Client: The target is a B3 domain-containing protein from Quillaja saponaria.

Target sequence: MSTKIIIFKKKLSYADVKHKLHLPSRPQKKYLPQIAERCNYVDFDVQYGDEQNKHTFRLKLRYGISDPYKRAVISRGWRQVARDKGFREGDELIFYKVEGDCVNFKFEVLRKMMFFGQEIWGTCLGA

Starting binder: HSRLERVIIMSIELLKKYDISLNKLEETLIEVRGRSDKDAINVIEFVVEDLVEERKAEIARENQ

This is the structural model for those sequences.
């Protein structure tokens, strides 16, 4: 099957889980949805893992209230998915594309579990 | 002032500028009590940004 092109990985913070997803400071920008000139956001579709249904997320550039640095945030649609899937602080999010698929974005969220003293990472599923 | 304190002060001023109640900010400050400053700042900024965006949209509709 096709190779994953990882755009970013991050450990989910409290704010990510409860509110909006901050992108890390240095994602692979060329693979992100592109925001048109004079706009500060773009809406894009994403699939959770191999699920067929799509979610619409909003990628938005914002300045902090006291911070001059522009940060990218995924806002629209994210919170509902995080609640439905039961994501938690400390889970590992992987945002990616599949090589050869120039349109679809995908993400997975993995949780560290202990199984007989060994760490394993399992995909978060809905409650 | 610490960065968190500055964000709180600036958030209050921003909400007052747009004539938005401080109730949601107060709830947010309770929510993030005991969290790191980084987590608290991120949550506060998300909440305040949403309130201001919603208020701006209301003002825009009123001016049609």
């Amino acid at each position: 099957m096709s190779t994953k092109i990882i755009i970013f990985k991050k450990k989910l913070s409290y704010a990510d889980v409860k509110h909006k997803l901050h992108l890390p400071s240095r994602p692979q920008k060329k693979y992100l949805p592109q925001i048109a000139e004079r706009c500060n956001y773009v809406d894009f579709d994403v699939q959770y893992g191999d699920e067929q249904n799509k979610h619409t997320f909003r990628l938005k550039l914002r300045y902090g209230i006291s911070d001059p640095y522009k940060r990218a945030v995924i806002s629209r649609g994210w919170r509902q998915v995080a609640r439905d899937k039961g994501f938690r602080e400390g889970d590992e999010l992987i945002f990616y594309k599949v090589e050869g698929d120039c349109v679809n974005f995908k993400f997975e969220v993995l949780r560290k579990m202990m199984f007989f003293g060994q760490e394993i990472w399992g995909t978060c599923l809905g409650a | 002032h610490s960065r968190l304190e500055r964000v709180i002060i600036m958030s209050i001023e921003l909400l007052k500028k747009y004539d938005i109640s401080l109730n949601k900010l107060e709830e947010t400050l309770i929510e993030v009590r005991g969290r790191s400053d980084k987590d608290a700042i991120n949550v506060i900024e998300f909440v305040v940004e949403d309130l201001v965006e919603e208020r701006k949209a209301e003002i825009a509709r009123e001016n049609q």

Consultant: All structures and binding changes here are a model's predictions, not measurements.

Client: The first step is E49A. The binder's Glu49, on helix 3, forms salt bridges with target Lys60 and Arg62.

Consultant: It comes out far behind in the prediction. The model cannot place the binder reliably, probably because alanine cannot pair with those positive charges.

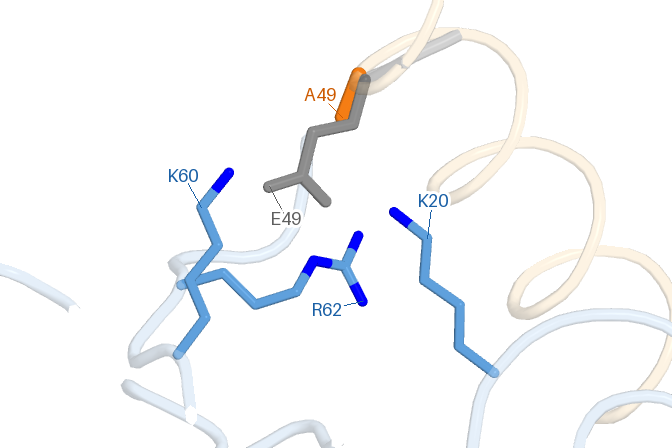
E49A overlaid on the earlier pose, with the old side chain gray, the new one orange, and target Lys20, Lys60 and Arg62 blue. These views use one predicted model apiece and draw its polar contacts as dashes; only those that persist from model to model count as bonds in the text.

Client: What about E27P/R35Q? Glu27 on helix 2 has no lasting target contact, while loop residue Arg35 touches target Tyr14 and pairs with Glu89.

Consultant: That ranks better and becomes the parent sequence. Gln35 still touches Tyr14, Pro27 makes no consistent contact, and binder Asp39 gains hydrogen bonds to target Ser13 and the Ala15 backbone. Those bonds may explain the gain, but neither swap can be credited alone.

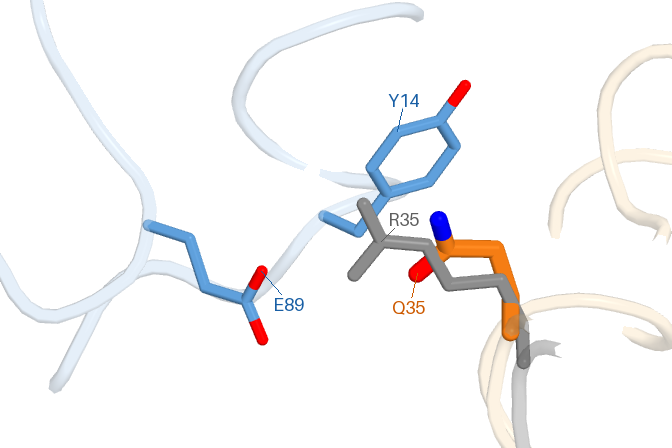
R35Q beside target Tyr14 and Glu89.

Client: And D39G/V47A, both on helix 3? Asp39 makes those bonds and rests against target Tyr14; Val47 only grazes target His19.

Consultant: A large predicted loss, with no dependable binding pose. Losing Asp39's bonds is a plausible cause, though Val47 changes too.

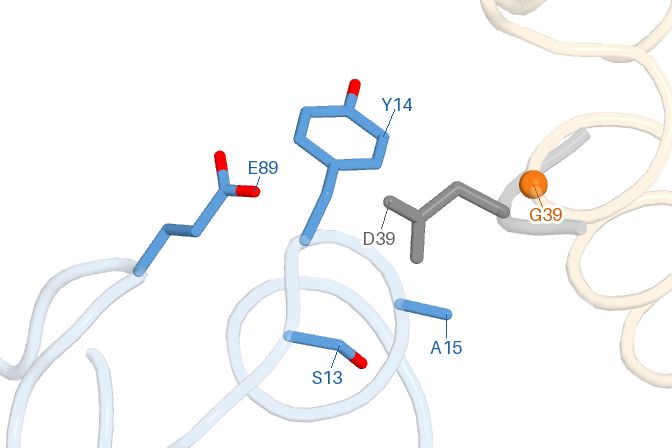
D39G with target Ser13, Tyr14, Ala15 and Glu89.

Client: How does E45D do? Glu45, on helix 3, pairs with target Arg62, touches Gly64 and Ile65, and hydrogen bonds to the Ile65 backbone.

Consultant: It comes out ahead in the prediction and is carried forward. Asp45 keeps those contacts, binder Glu49 adds a salt bridge to target Lys20, and binder Phe46 loses touch with Arg62. The shorter acid may let the helix settle more favorably.

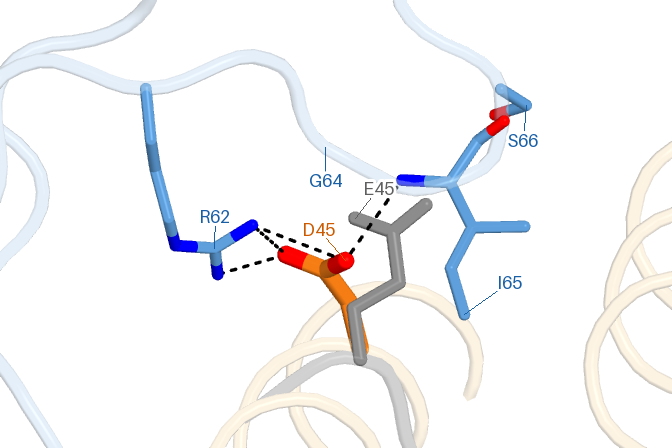
E45D near target Arg62, Gly64, Ile65 and Ser66.

Client: Next is E31K/E53S. Glu31 on helix 2 hydrogen bonds to target Tyr14 and His19; Glu53 on helix 3 pairs with target Lys60.

Consultant: It ranks far worse than the parent sequence, and its placement is uncertain. Removing two acids and adding a lysine probably suits this largely basic site poorly, but the two effects cannot be separated.

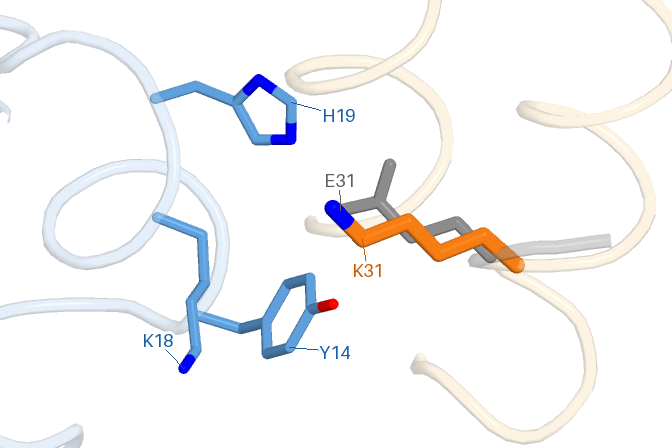
E31K overlaid on the earlier pose, near target Tyr14, Lys18 and His19.

Client: What about D39S? Here Asp39 bonds to target Ser13 and the backbone of Tyr14 and Ala15, though it lies near the similarly charged Glu89.

Consultant: The predicted loss is large. Ser39 only brushes Tyr14 and Ala15. A carboxylate can accept several hydrogen bonds at once, which apparently outweighs any repulsion from Glu89.

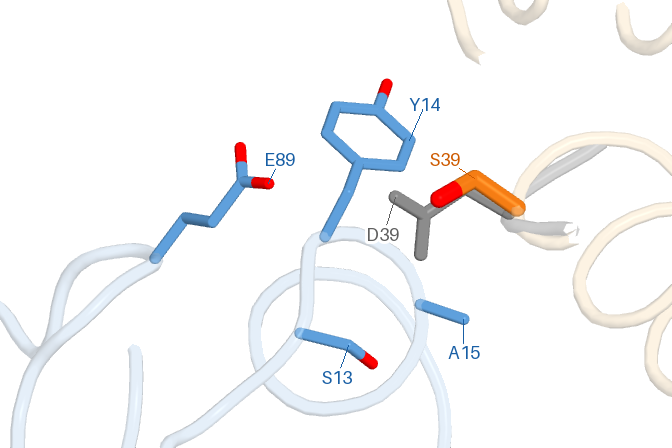
D39S beside target Ser13, Tyr14, Ala15 and Glu89.

Client: And D45N/E53L? Asp45 pairs with target Arg62 and contacts Gly64 and Ile65, while Glu53 pairs with target Lys60.

Consultant: This falls far behind in the prediction, with no trustworthy pose. Neither replacement can form a salt bridge, so lost charge is a likely cause, at either position or both.

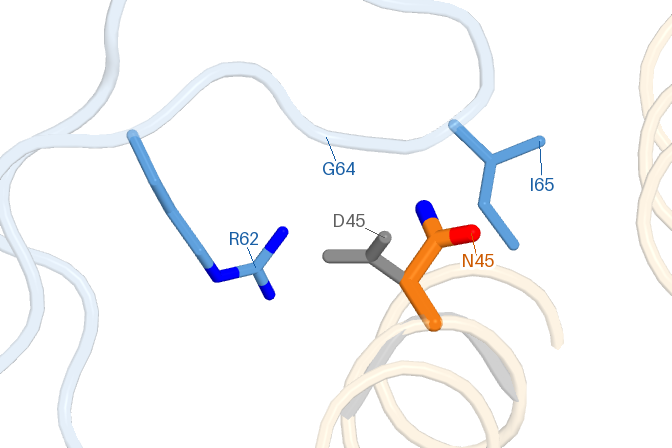
D45N overlaid on the earlier pose, near target Arg62, Gly64 and Ile65.

Client: What does D39L do? It replaces the aspartate bonded to the target's Ser13 to Ala15 stretch.

Consultant: It ranks far worse, and the model finds no convincing placement. Leucine branches much as aspartate does, but its side chain cannot hydrogen bond, suggesting that shape is not enough.

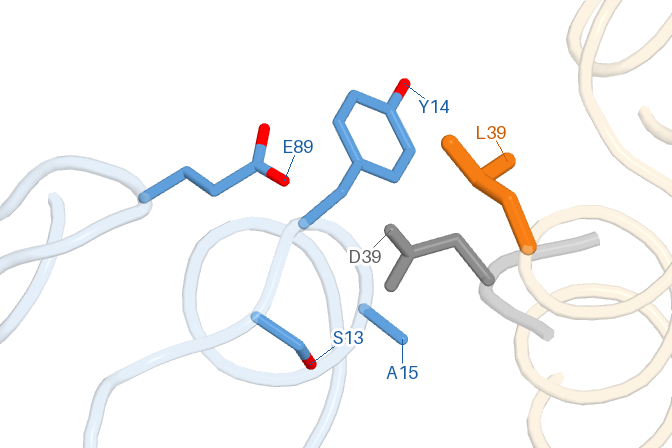
D39L with target Ser13, Tyr14, Ala15 and Glu89.

Client: How about F46D? Phe46, on helix 3, lies against target His19, Lys20, His22 and Val73.

Consultant: A predicted gain, so it joins the parent sequence. Asp46 gives up Val73 but still touches the others, adding hydrogen bonds to target His22 and the Lys20 backbone. It also takes over the Arg62 salt bridge from binder Asp45, which now sits near target Asp67. This polar, basic patch seems better served by an acid than by an aromatic ring.

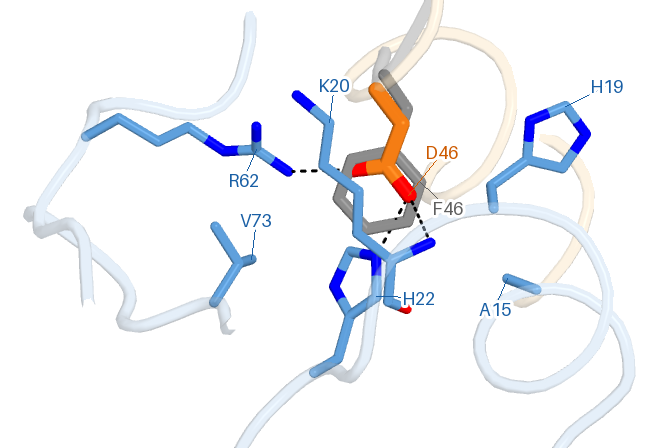
F46D among target Ala15, His19, Lys20, His22, Arg62 and Val73.

Client: And M10H? Met10, on helix 1, leans on target Ile65 and Ser66.

Consultant: It comes out far behind in the prediction. His10 still touches Ile65 and hydrogen bonds to Ser66, so the contacts do not readily explain the drop.

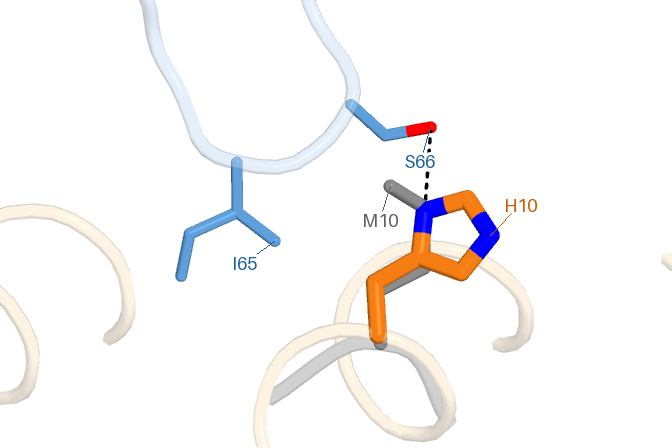
M10H beside target Ile65 and Ser66.

Client: What about D39M? In this parent sequence, Asp39 bonds to target Ser13 and the Ala15 backbone and touches Tyr14.

Consultant: That brings a large predicted loss. Met39 touches all three but makes no hydrogen bonds, so packing appears to be a poor substitute.

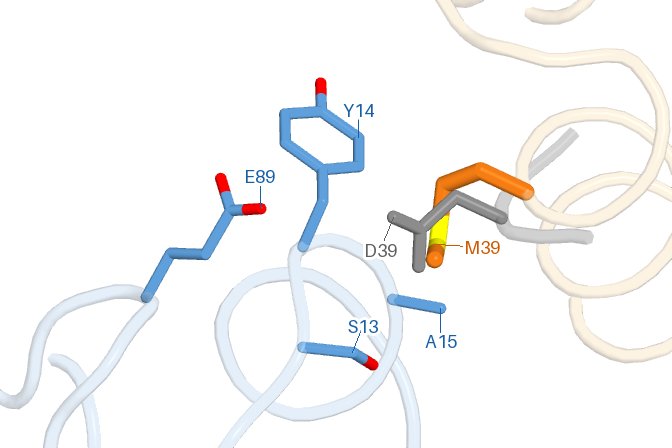
D39M near target Ser13, Tyr14, Ala15 and Glu89.

Client: How does I44V fare? Ile44, on helix 3, only skims target Ile65.

Consultant: It ranks about level, and the parent sequence keeps Ile44. Val44 is just as marginal, so the missing methyl group probably matters little.

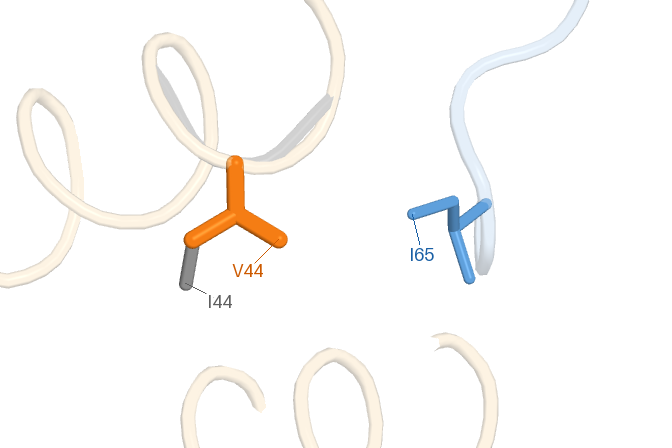
I44V beside target Ile65.

Client: And E31A? Glu31 rests on target Tyr14 and hydrogen bonds to both it and His19.

Consultant: It ranks far worse. Ala31 scarcely reaches Tyr14, and binder Asp39 loses its bond to the target's Ala15 backbone. Glu31 may help hold this whole end of the interface in place.

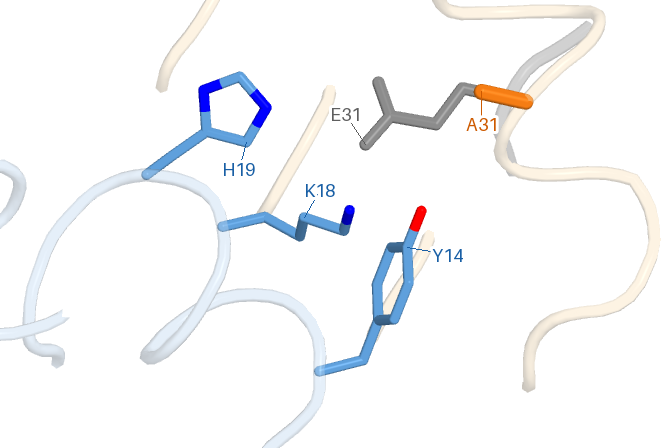
E31A with target Tyr14, Lys18 and His19.

Client: What happens with D39Y, replacing the aspartate that bonds to target Ser13 and Ala15?

Consultant: The prediction puts it far behind, without a reliable pose. Tyrosine's bulky ring and distant hydroxyl probably cannot reproduce a compact carboxylate's bonds.

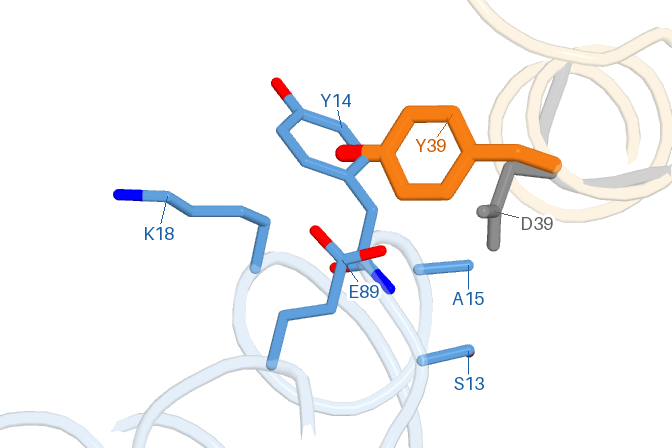
D39Y overlaid on the earlier pose, near target Ser13, Tyr14, Ala15, Lys18 and Glu89.

Client: How about E49Q? Glu49 now forms salt bridges with target Lys20, Lys60 and Arg62.

Consultant: A predicted loss. Gln49 touches Arg62 and bonds to the target's Tyr63 backbone, and binder Asp45 regains its Arg62 pairing, but position 49 loses its salt bridges. Since glutamine is nearly the same size, charge looks important, as E49A also suggests.

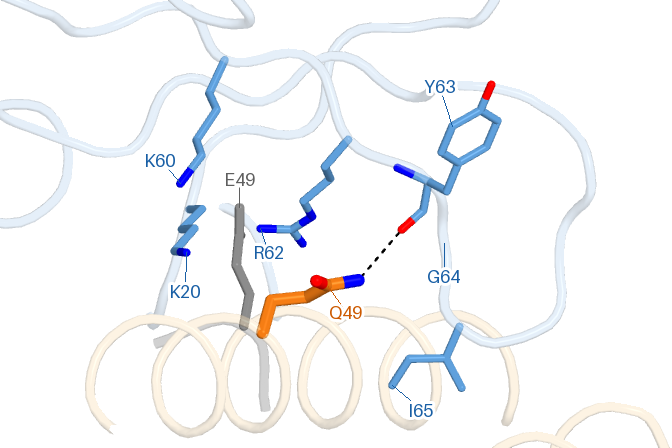
E49Q among target Lys20, Lys60, Arg62 and Tyr63.

Client: And E31I, replacing the glutamate bonded to target Tyr14 and His19?

Consultant: It lands far behind in the prediction. Like alanine, Ile31 makes only glancing contact with Tyr14, probably lacking both the reach and the polar tip those bonds need.

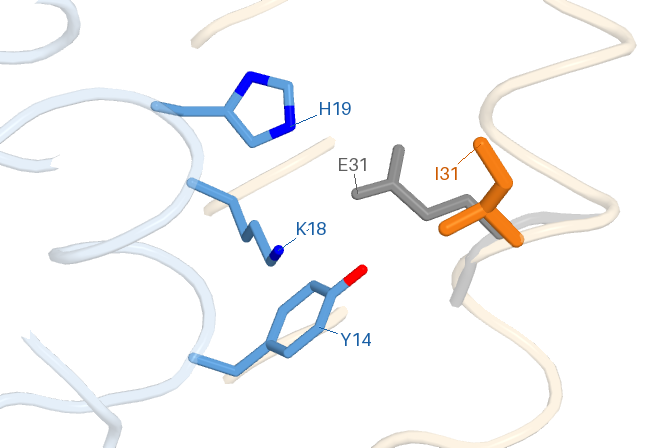
E31I beside target Tyr14, Lys18 and His19.

Client: What about E31H/D50W? Glu31 has those same bonds, and Asp50 on helix 3 pairs with target Lys20.

Consultant: The pair ranks far worse, and the binder's position is unresolved. Histidine may miss Glu31's bonds and tryptophan cannot form the salt bridge, so either could be responsible.

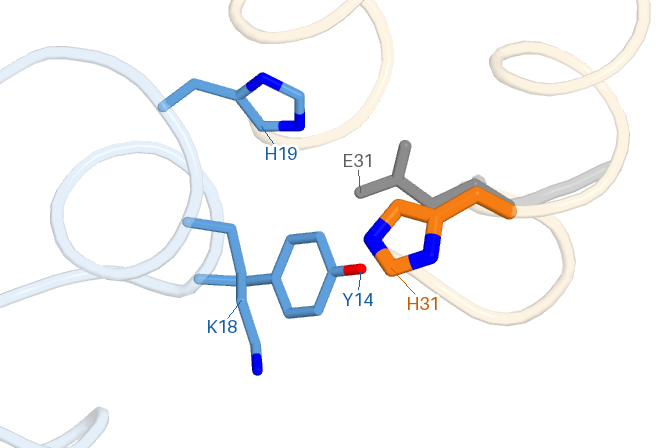
E31H overlaid on the earlier pose, near target Tyr14, Lys18 and His19.

Client: Which design ranks best overall?

Consultant: The one carrying E27P/R35Q/E45D/F46D. It comes out far ahead of the start in the prediction, with a confidently modelled interface.

Final binder: HSRLERVIIMSIELLKKYDISLNKLEPTLIEVRGQSDKDAINVIDDVVEDLVEERKAEIARENQ

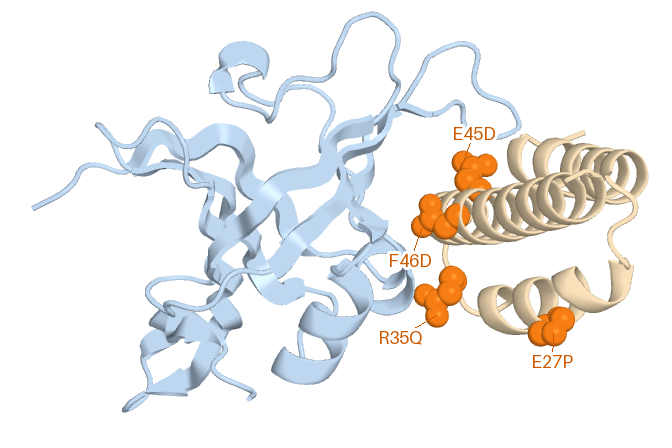
The final complex, with the target pale blue, the binder pale orange and side chains that differ from the start as orange spheres.

Client: So what does this target want from a binder?

Consultant: The predictions favor an acidic face on helix 3 against target Lys20, Lys60 and Arg62. That means glutamate at binder position 49 and aspartate at 45 and 46. Binder Asp50 and Glu53 add salt bridges, though they change only in paired swaps, so their individual worth is uncertain.

They also favor carboxylates as hydrogen bond acceptors: binder Glu31 for target Tyr14 and His19, and binder Asp39 for target Ser13 and the Ala15 backbone. Nonpolar contacts complete the modelled interface, with binder Val7, Met10 and Val48 around target Ile65, and binder Val43 against target Tyr14, Ala15 and His19, though these valines are untested.

The predictions disfavor neutralizing position 49, putting histidine at 10, or trading the acids at 31 and 39 for small, greasy or aromatic side chains.